Nanobody variants against a Chloroflexota YlxR domain-containing protein

Target, a YlxR domain-containing protein from Chloroflexota (possibly one domain of it): MKHTRPKHVPERTCIGCREIRPKRELIRIVRTESGGVEIDQTGKRSGRGAYLCKAKTCWEAGLKKEHLDRALRMKIAAEDRRRMAQYGETLPG

Starting nanobody, numbered sequentially along the chain: EVQLVESGGGLVQPGRSLTLSCAASGFTFDDYIVGWYRQAPGKQRELVAAIIFDDIKYADSVKGRFTISRDNAKNSIYLQMNSLRPEDTALYYCAAFELSDGEVYWGQGTQVTVSS

All structures and effects on binding were predicted by a computer model, not measured.

1. The first round tested G102W in CDR3, where glycine only grazed target Glu11 and Arg12. The variant came out behind the starting design in the prediction. Tryptophan reached target Ile15, Gly49, Tyr51 and Ala71, but binder Asp101 lost its packing and backbone pairing with Gly49. Disturbing that neighbour probably outweighed the new contacts.

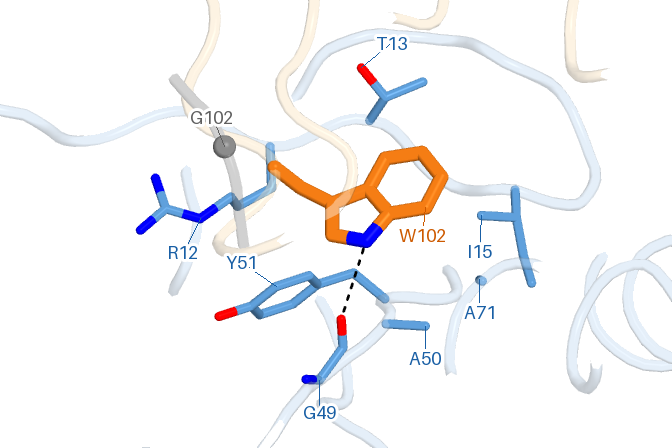
G102W near target Ile15, Gly49, Tyr51 and Ala71, with the old residue gray, the new one orange and the target blue. In every panel, a dashed line is a polar contact in that particular model; the text goes by what most predictions agree on, which may be fewer bonds.

2. D31P replaced a CDR1 aspartate that formed a salt bridge with target Arg73. Predicted affinity was about the same, and the starting design remained the template. Proline made no lasting contact, which suggests that the bridge contributed little.

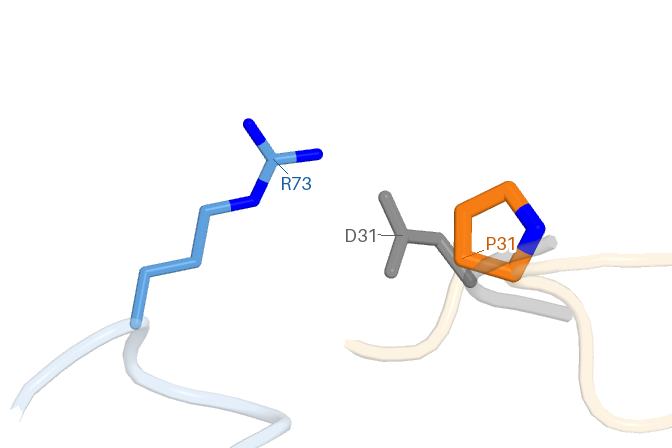
D31P beside target Arg73.

3. G102P put proline in place of the glycine lying near target Glu11 and Arg12. By the model, this variant was less likely to bind. It could not be placed reliably on the target, so contacts offer no explanation, though proline may forbid a loop shape that glycine allows.

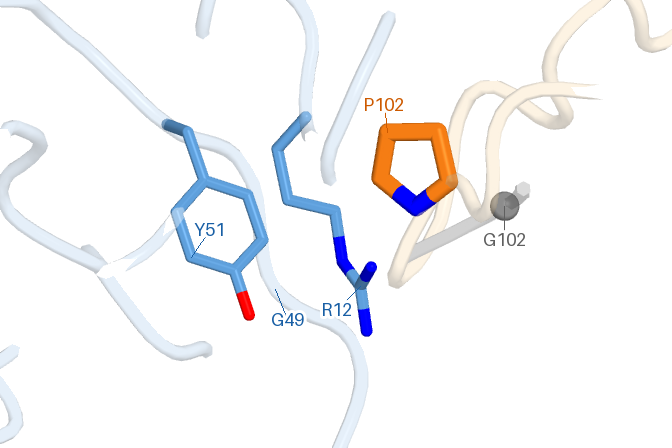
G102P with target Arg12, Gly49 and Tyr51.

4. F53L changed a CDR2 phenylalanine that rested against target His67 and Arg70. The modelled interface improved, and this became the template. Leucine kept only the Arg70 contact. Binder Ala50 gained a backbone hydrogen bond to target Arg18, and binder Phe97 and Leu99 gained packing, although other CDR3 contacts were lost. A smaller side chain against the target helix may have let the loops settle differently.

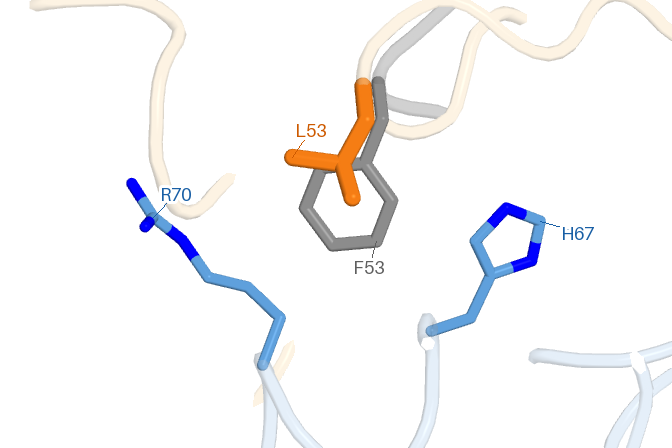
F53L against target His67 and Arg70.

5. S100G removed a CDR3 side chain that hydrogen-bonded to the backbone of target Gly49. The prediction hardly moved, and the template was kept. Glycine only brushed the target, but new hydrogen bonds from binder Leu99 and Asp101 to target Arg48 and Tyr51, respectively, may have compensated.

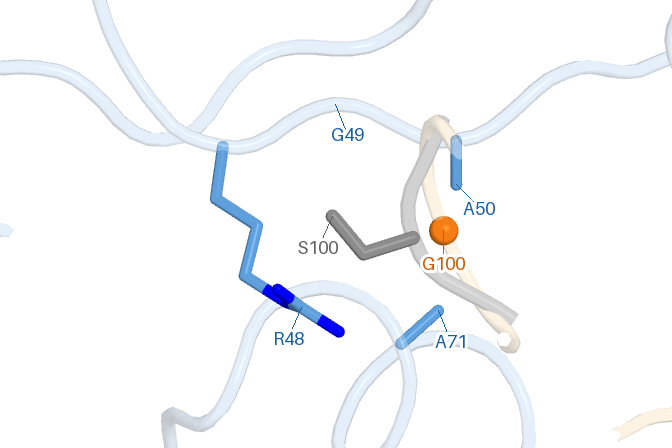
S100G near target Arg48, Gly49, Ala50 and Ala71.

6. D101L replaced the CDR3 aspartate that formed a salt bridge with target Arg28 and hydrogen bonds with Arg12 and Gly49. Predicted affinity was far lower. The model found no dependable binding arrangement. Leucine is similar in size, but its side chain has no charge and accepts no hydrogen bonds, both of which this polar site probably needs.

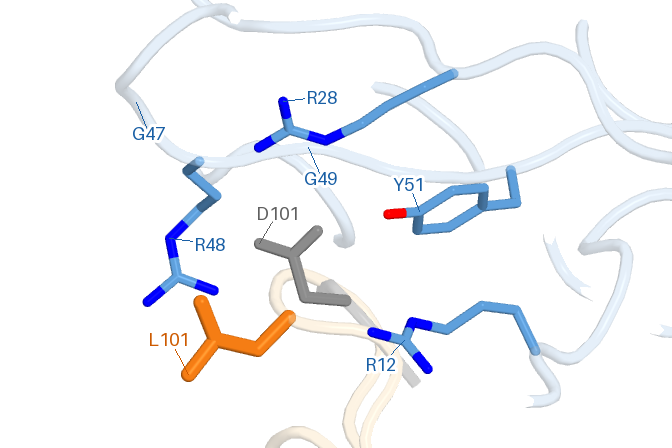
D101L among target Arg12, Arg28, Gly49 and Tyr51.

7. I33V shortened a CDR1 side chain that lay against target Thr13. The variant came out ahead in the prediction and became the template. Valine scarcely reached Thr13, while binder Leu53 met target His67 and binder Asp101 regained a hydrogen bond to target Tyr51. Losing a methyl group may have eased the fit of the other loops.

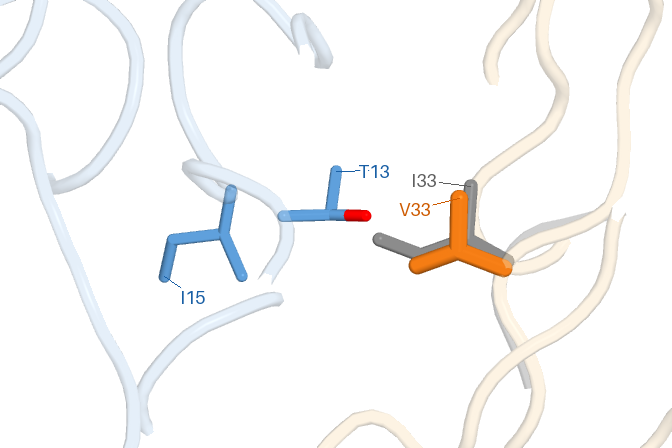
I33V beside target Thr13 and Ile15.

8. E98P altered a CDR3 glutamate with no persistent target contact. The modelled interface deteriorated. Proline sat at the edge of target Thr13, binder Ser100 switched its hydrogen bond from target Gly49 to Arg48, and binder Leu53 left target His67. The cost probably came from constraining the loop's backbone.

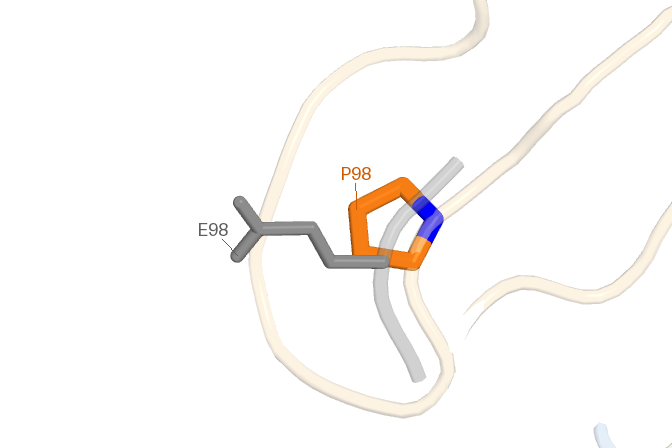
E98P, with no target residue close enough to be drawn.

9. G102K introduced lysine where glycine had slight contact with target Glu11 and Arg12. This variant fell far behind in the prediction. Lysine only skimmed Arg12, and binder contacts with target Arg18, His67 and Arg70 were lost. A positive charge beside Arg12 may have added repulsion to the cost of replacing glycine.

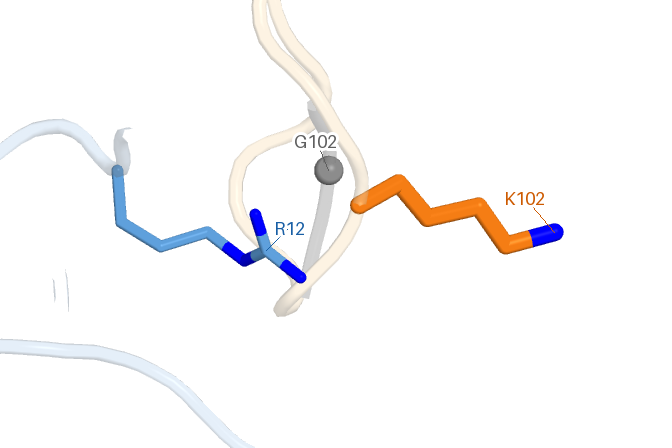
G102K next to target Arg12.

10. G102R placed arginine at the same glycine, near target Glu11 and Arg12. The model made binding much less likely. Arginine formed no salt bridge with Glu11, and contacts with target Arg18, His67 and Arg70 again dropped away. All the replacements here fit a preference for a small, flexible residue, with an extra penalty for positive charge.

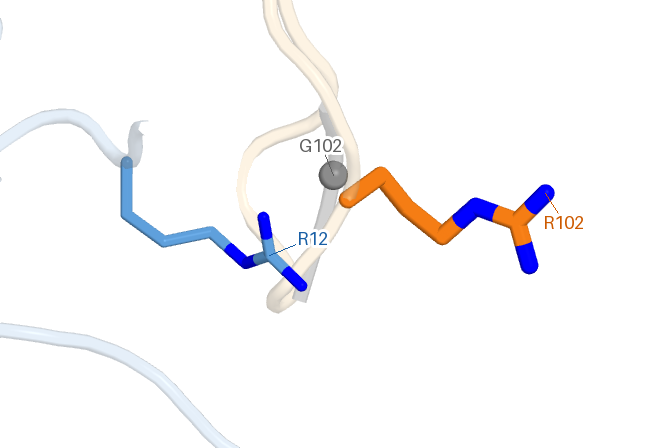
G102R next to target Arg12.

11. S100D put an acid in place of the serine bonded to the backbone of target Gly49. Predicted affinity was lower. Aspartate gave up that bond, formed a salt bridge with target Arg48 and touched Ala71. Since glycine was tolerated, the likelier cost was fitting a larger, charged group here, rather than the lost bond.

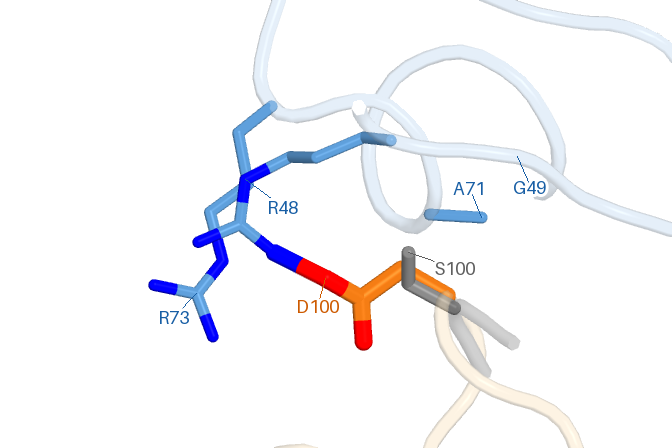
S100D with target Arg48, Gly49, Ala71 and Arg73.

12. I52Y enlarged a CDR2 residue nestled among target Ile15, Arg18 and His67. The modelled interface deteriorated sharply. Tyrosine hydrogen-bonded to the His67 backbone but lost Ile15, and binder Asp31 lost its salt bridges to target Arg70 and Arg73. The ring may have been too bulky for this spot.

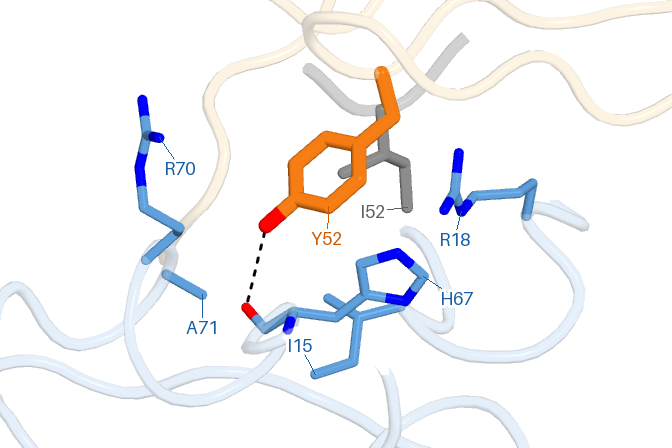
I52Y among target Ile15, Arg18, His67 and Arg70.

13. S100P exchanged the serine that hydrogen-bonded to target Gly49 for proline. By the model, binding was far less likely. Proline made only glancing contacts, and binder Ala50 and Ile52 lost interactions with target Arg18 and His67, respectively. Its rigid ring probably distorted the backbone next to binder Asp101.

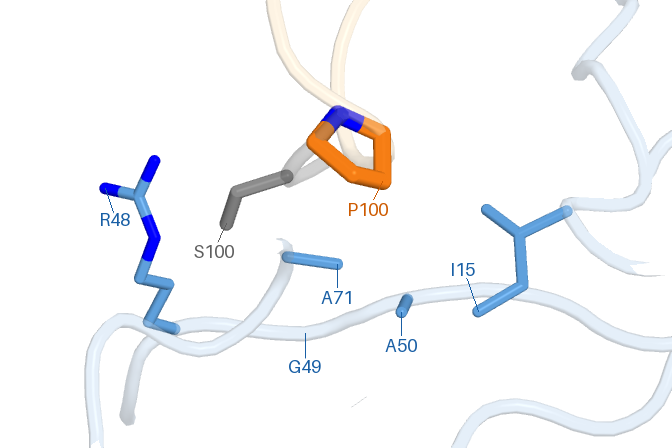
S100P near target Arg48, Gly49, Ala50 and Ala71.

14. D30P changed a CDR1 aspartate whose backbone hydrogen-bonded to target Arg70. The variant came out about level in the prediction and was not carried forward. Proline kept only faint contact with Arg70, so that bond appears to have been dispensable.

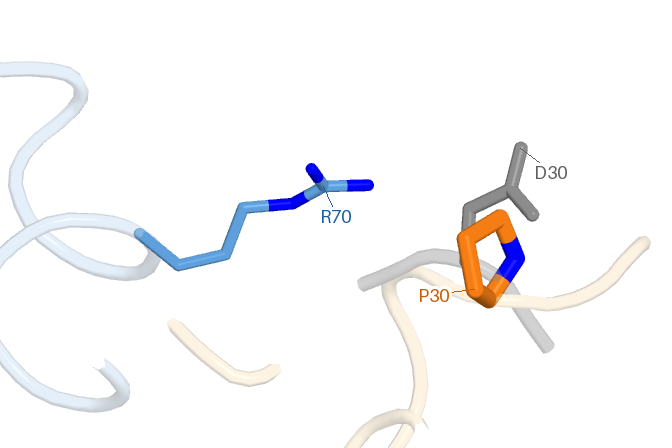
D30P beside target Arg70.

15. V104G removed a CDR3 side chain that leaned on target Glu11 and Ile20. Predicted affinity was higher, and the variant became the template. Glycine made no stable contact, but binder Phe97 now also reached target Glu11 and Arg12, and binder Val33 reached target Arg18. Removing the valine may have made room for the aromatic ring to lie along the target strand.

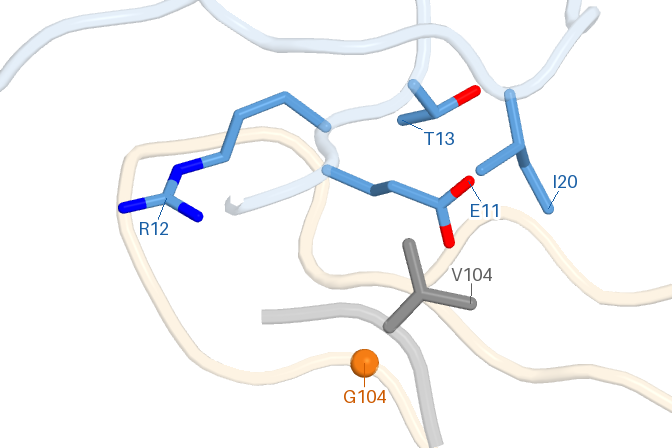
V104G with target Glu11, Arg12, Thr13 and Ile20.

16. K57F replaced a CDR2 lysine lying against target Cys17 and Arg18. The variant came out behind in the prediction. Phenylalanine touched only Arg18, and binder Asp55 lost both its salt bridge and its backbone hydrogen bond to that arginine. The ring probably upset the polar network around it.

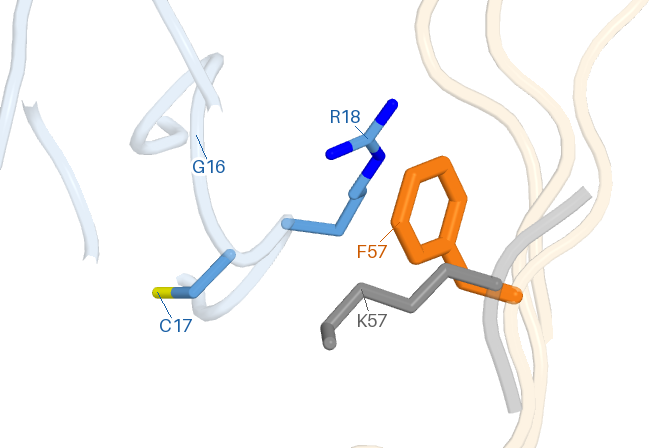
K57F beside target Gly16, Cys17 and Arg18.

17. I52S swapped the isoleucine in contact with target Ile15, Arg18 and His67 for a small polar residue. The modelled interface deteriorated. Serine barely reached Arg18, and binder Ala50 lost its hydrogen bond to that residue. The short side chain likely left the space underfilled.

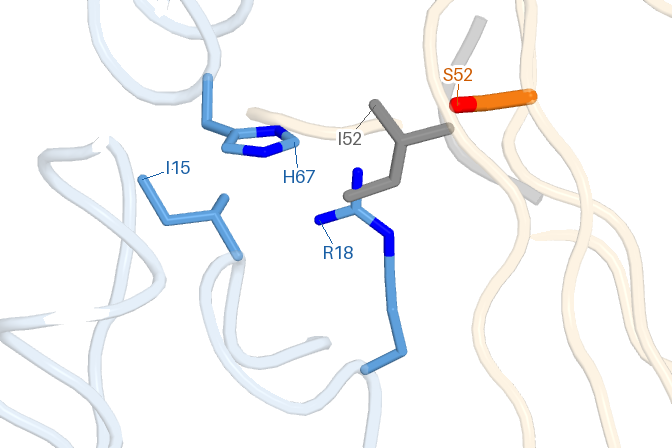
I52S among target Ile15, Arg18 and His67.

18. I52E set a negative charge where isoleucine met target Ile15, Arg18 and His67. Predicted affinity was lower. Glutamate formed salt bridges with target Arg18 and Arg70 and a hydrogen bond with His67. Like tyrosine and serine, however, it lost Ile15, which suggests that a close hydrophobic fit mattered more than added polar bonds.

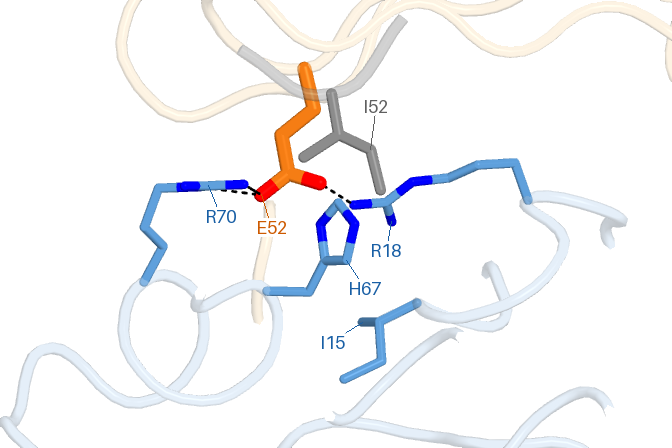
I52E with target Ile15, Arg18, His67 and Arg70.

19. A50Q lengthened a CDR2 alanine that touched target Arg18 and hydrogen-bonded to it through its own backbone. The variant was much less likely to bind, by the model. Glutamine bonded to the Arg18 backbone, but binder framework residues Tyr37 and Leu47 lost their hydrogen bonds to target Arg18 and Glu19, respectively. The longer side chain probably crowded this patch.

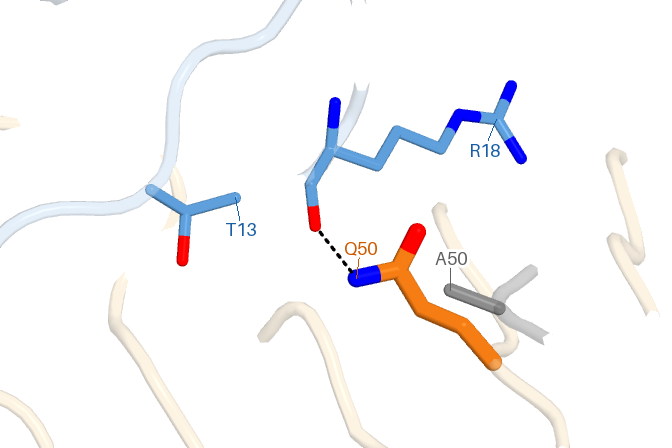
A50Q beside target Thr13 and Arg18.

The best design carried the mutations I33V, F53L and V104G. It came out far ahead of the start in the prediction, with a confidently modelled interface.

Final sequence: EVQLVESGGGLVQPGRSLTLSCAASGFTFDDYVVGWYRQAPGKQRELVAAIILDDIKYADSVKGRFTISRDNAKNSIYLQMNSLRPEDTALYYCAAFELSDGEGYWGQGTQVTVSS

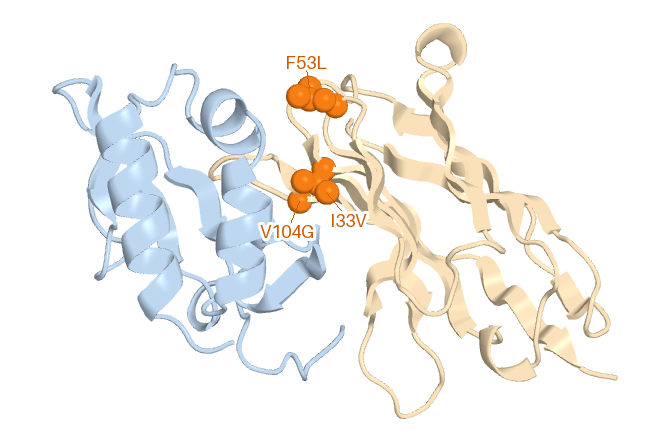
The final complex, with the target pale blue, the binder pale orange and the side chains that differ from the start as orange spheres.

The predictions favor a binder that meets this arginine-rich surface with well-placed acids and compact hydrophobic groups. In CDR3, Asp101 supplies a carboxylate for target Arg28, Gly49 and Tyr51, while Phe97 covers target Glu11 to Thr13 and Ile20. Around target Arg18, the preferred binder residues are a small Ala50, a branched, nonpolar Ile52 and Lys57 rather than phenylalanine. Binder Asp55 and framework residues Tyr37, Arg45, Leu47 and Trp106 also contribute modelled contacts, though they were not varied.

Smaller side chains are favored at three binder positions: valine at 33, leucine at 53 and glycine at 104. Position 102 does best as glycine, and 100 as serine or glycine. The predictions disfavor positive charge at 102, loss of the acid at 101, added bulk at 50 or 52, and proline at 98, 100 or 102, although CDR1 tolerates it at 30 or 31. They also argue against trading a good fit for a new salt bridge, as acids at 52 and 100 did.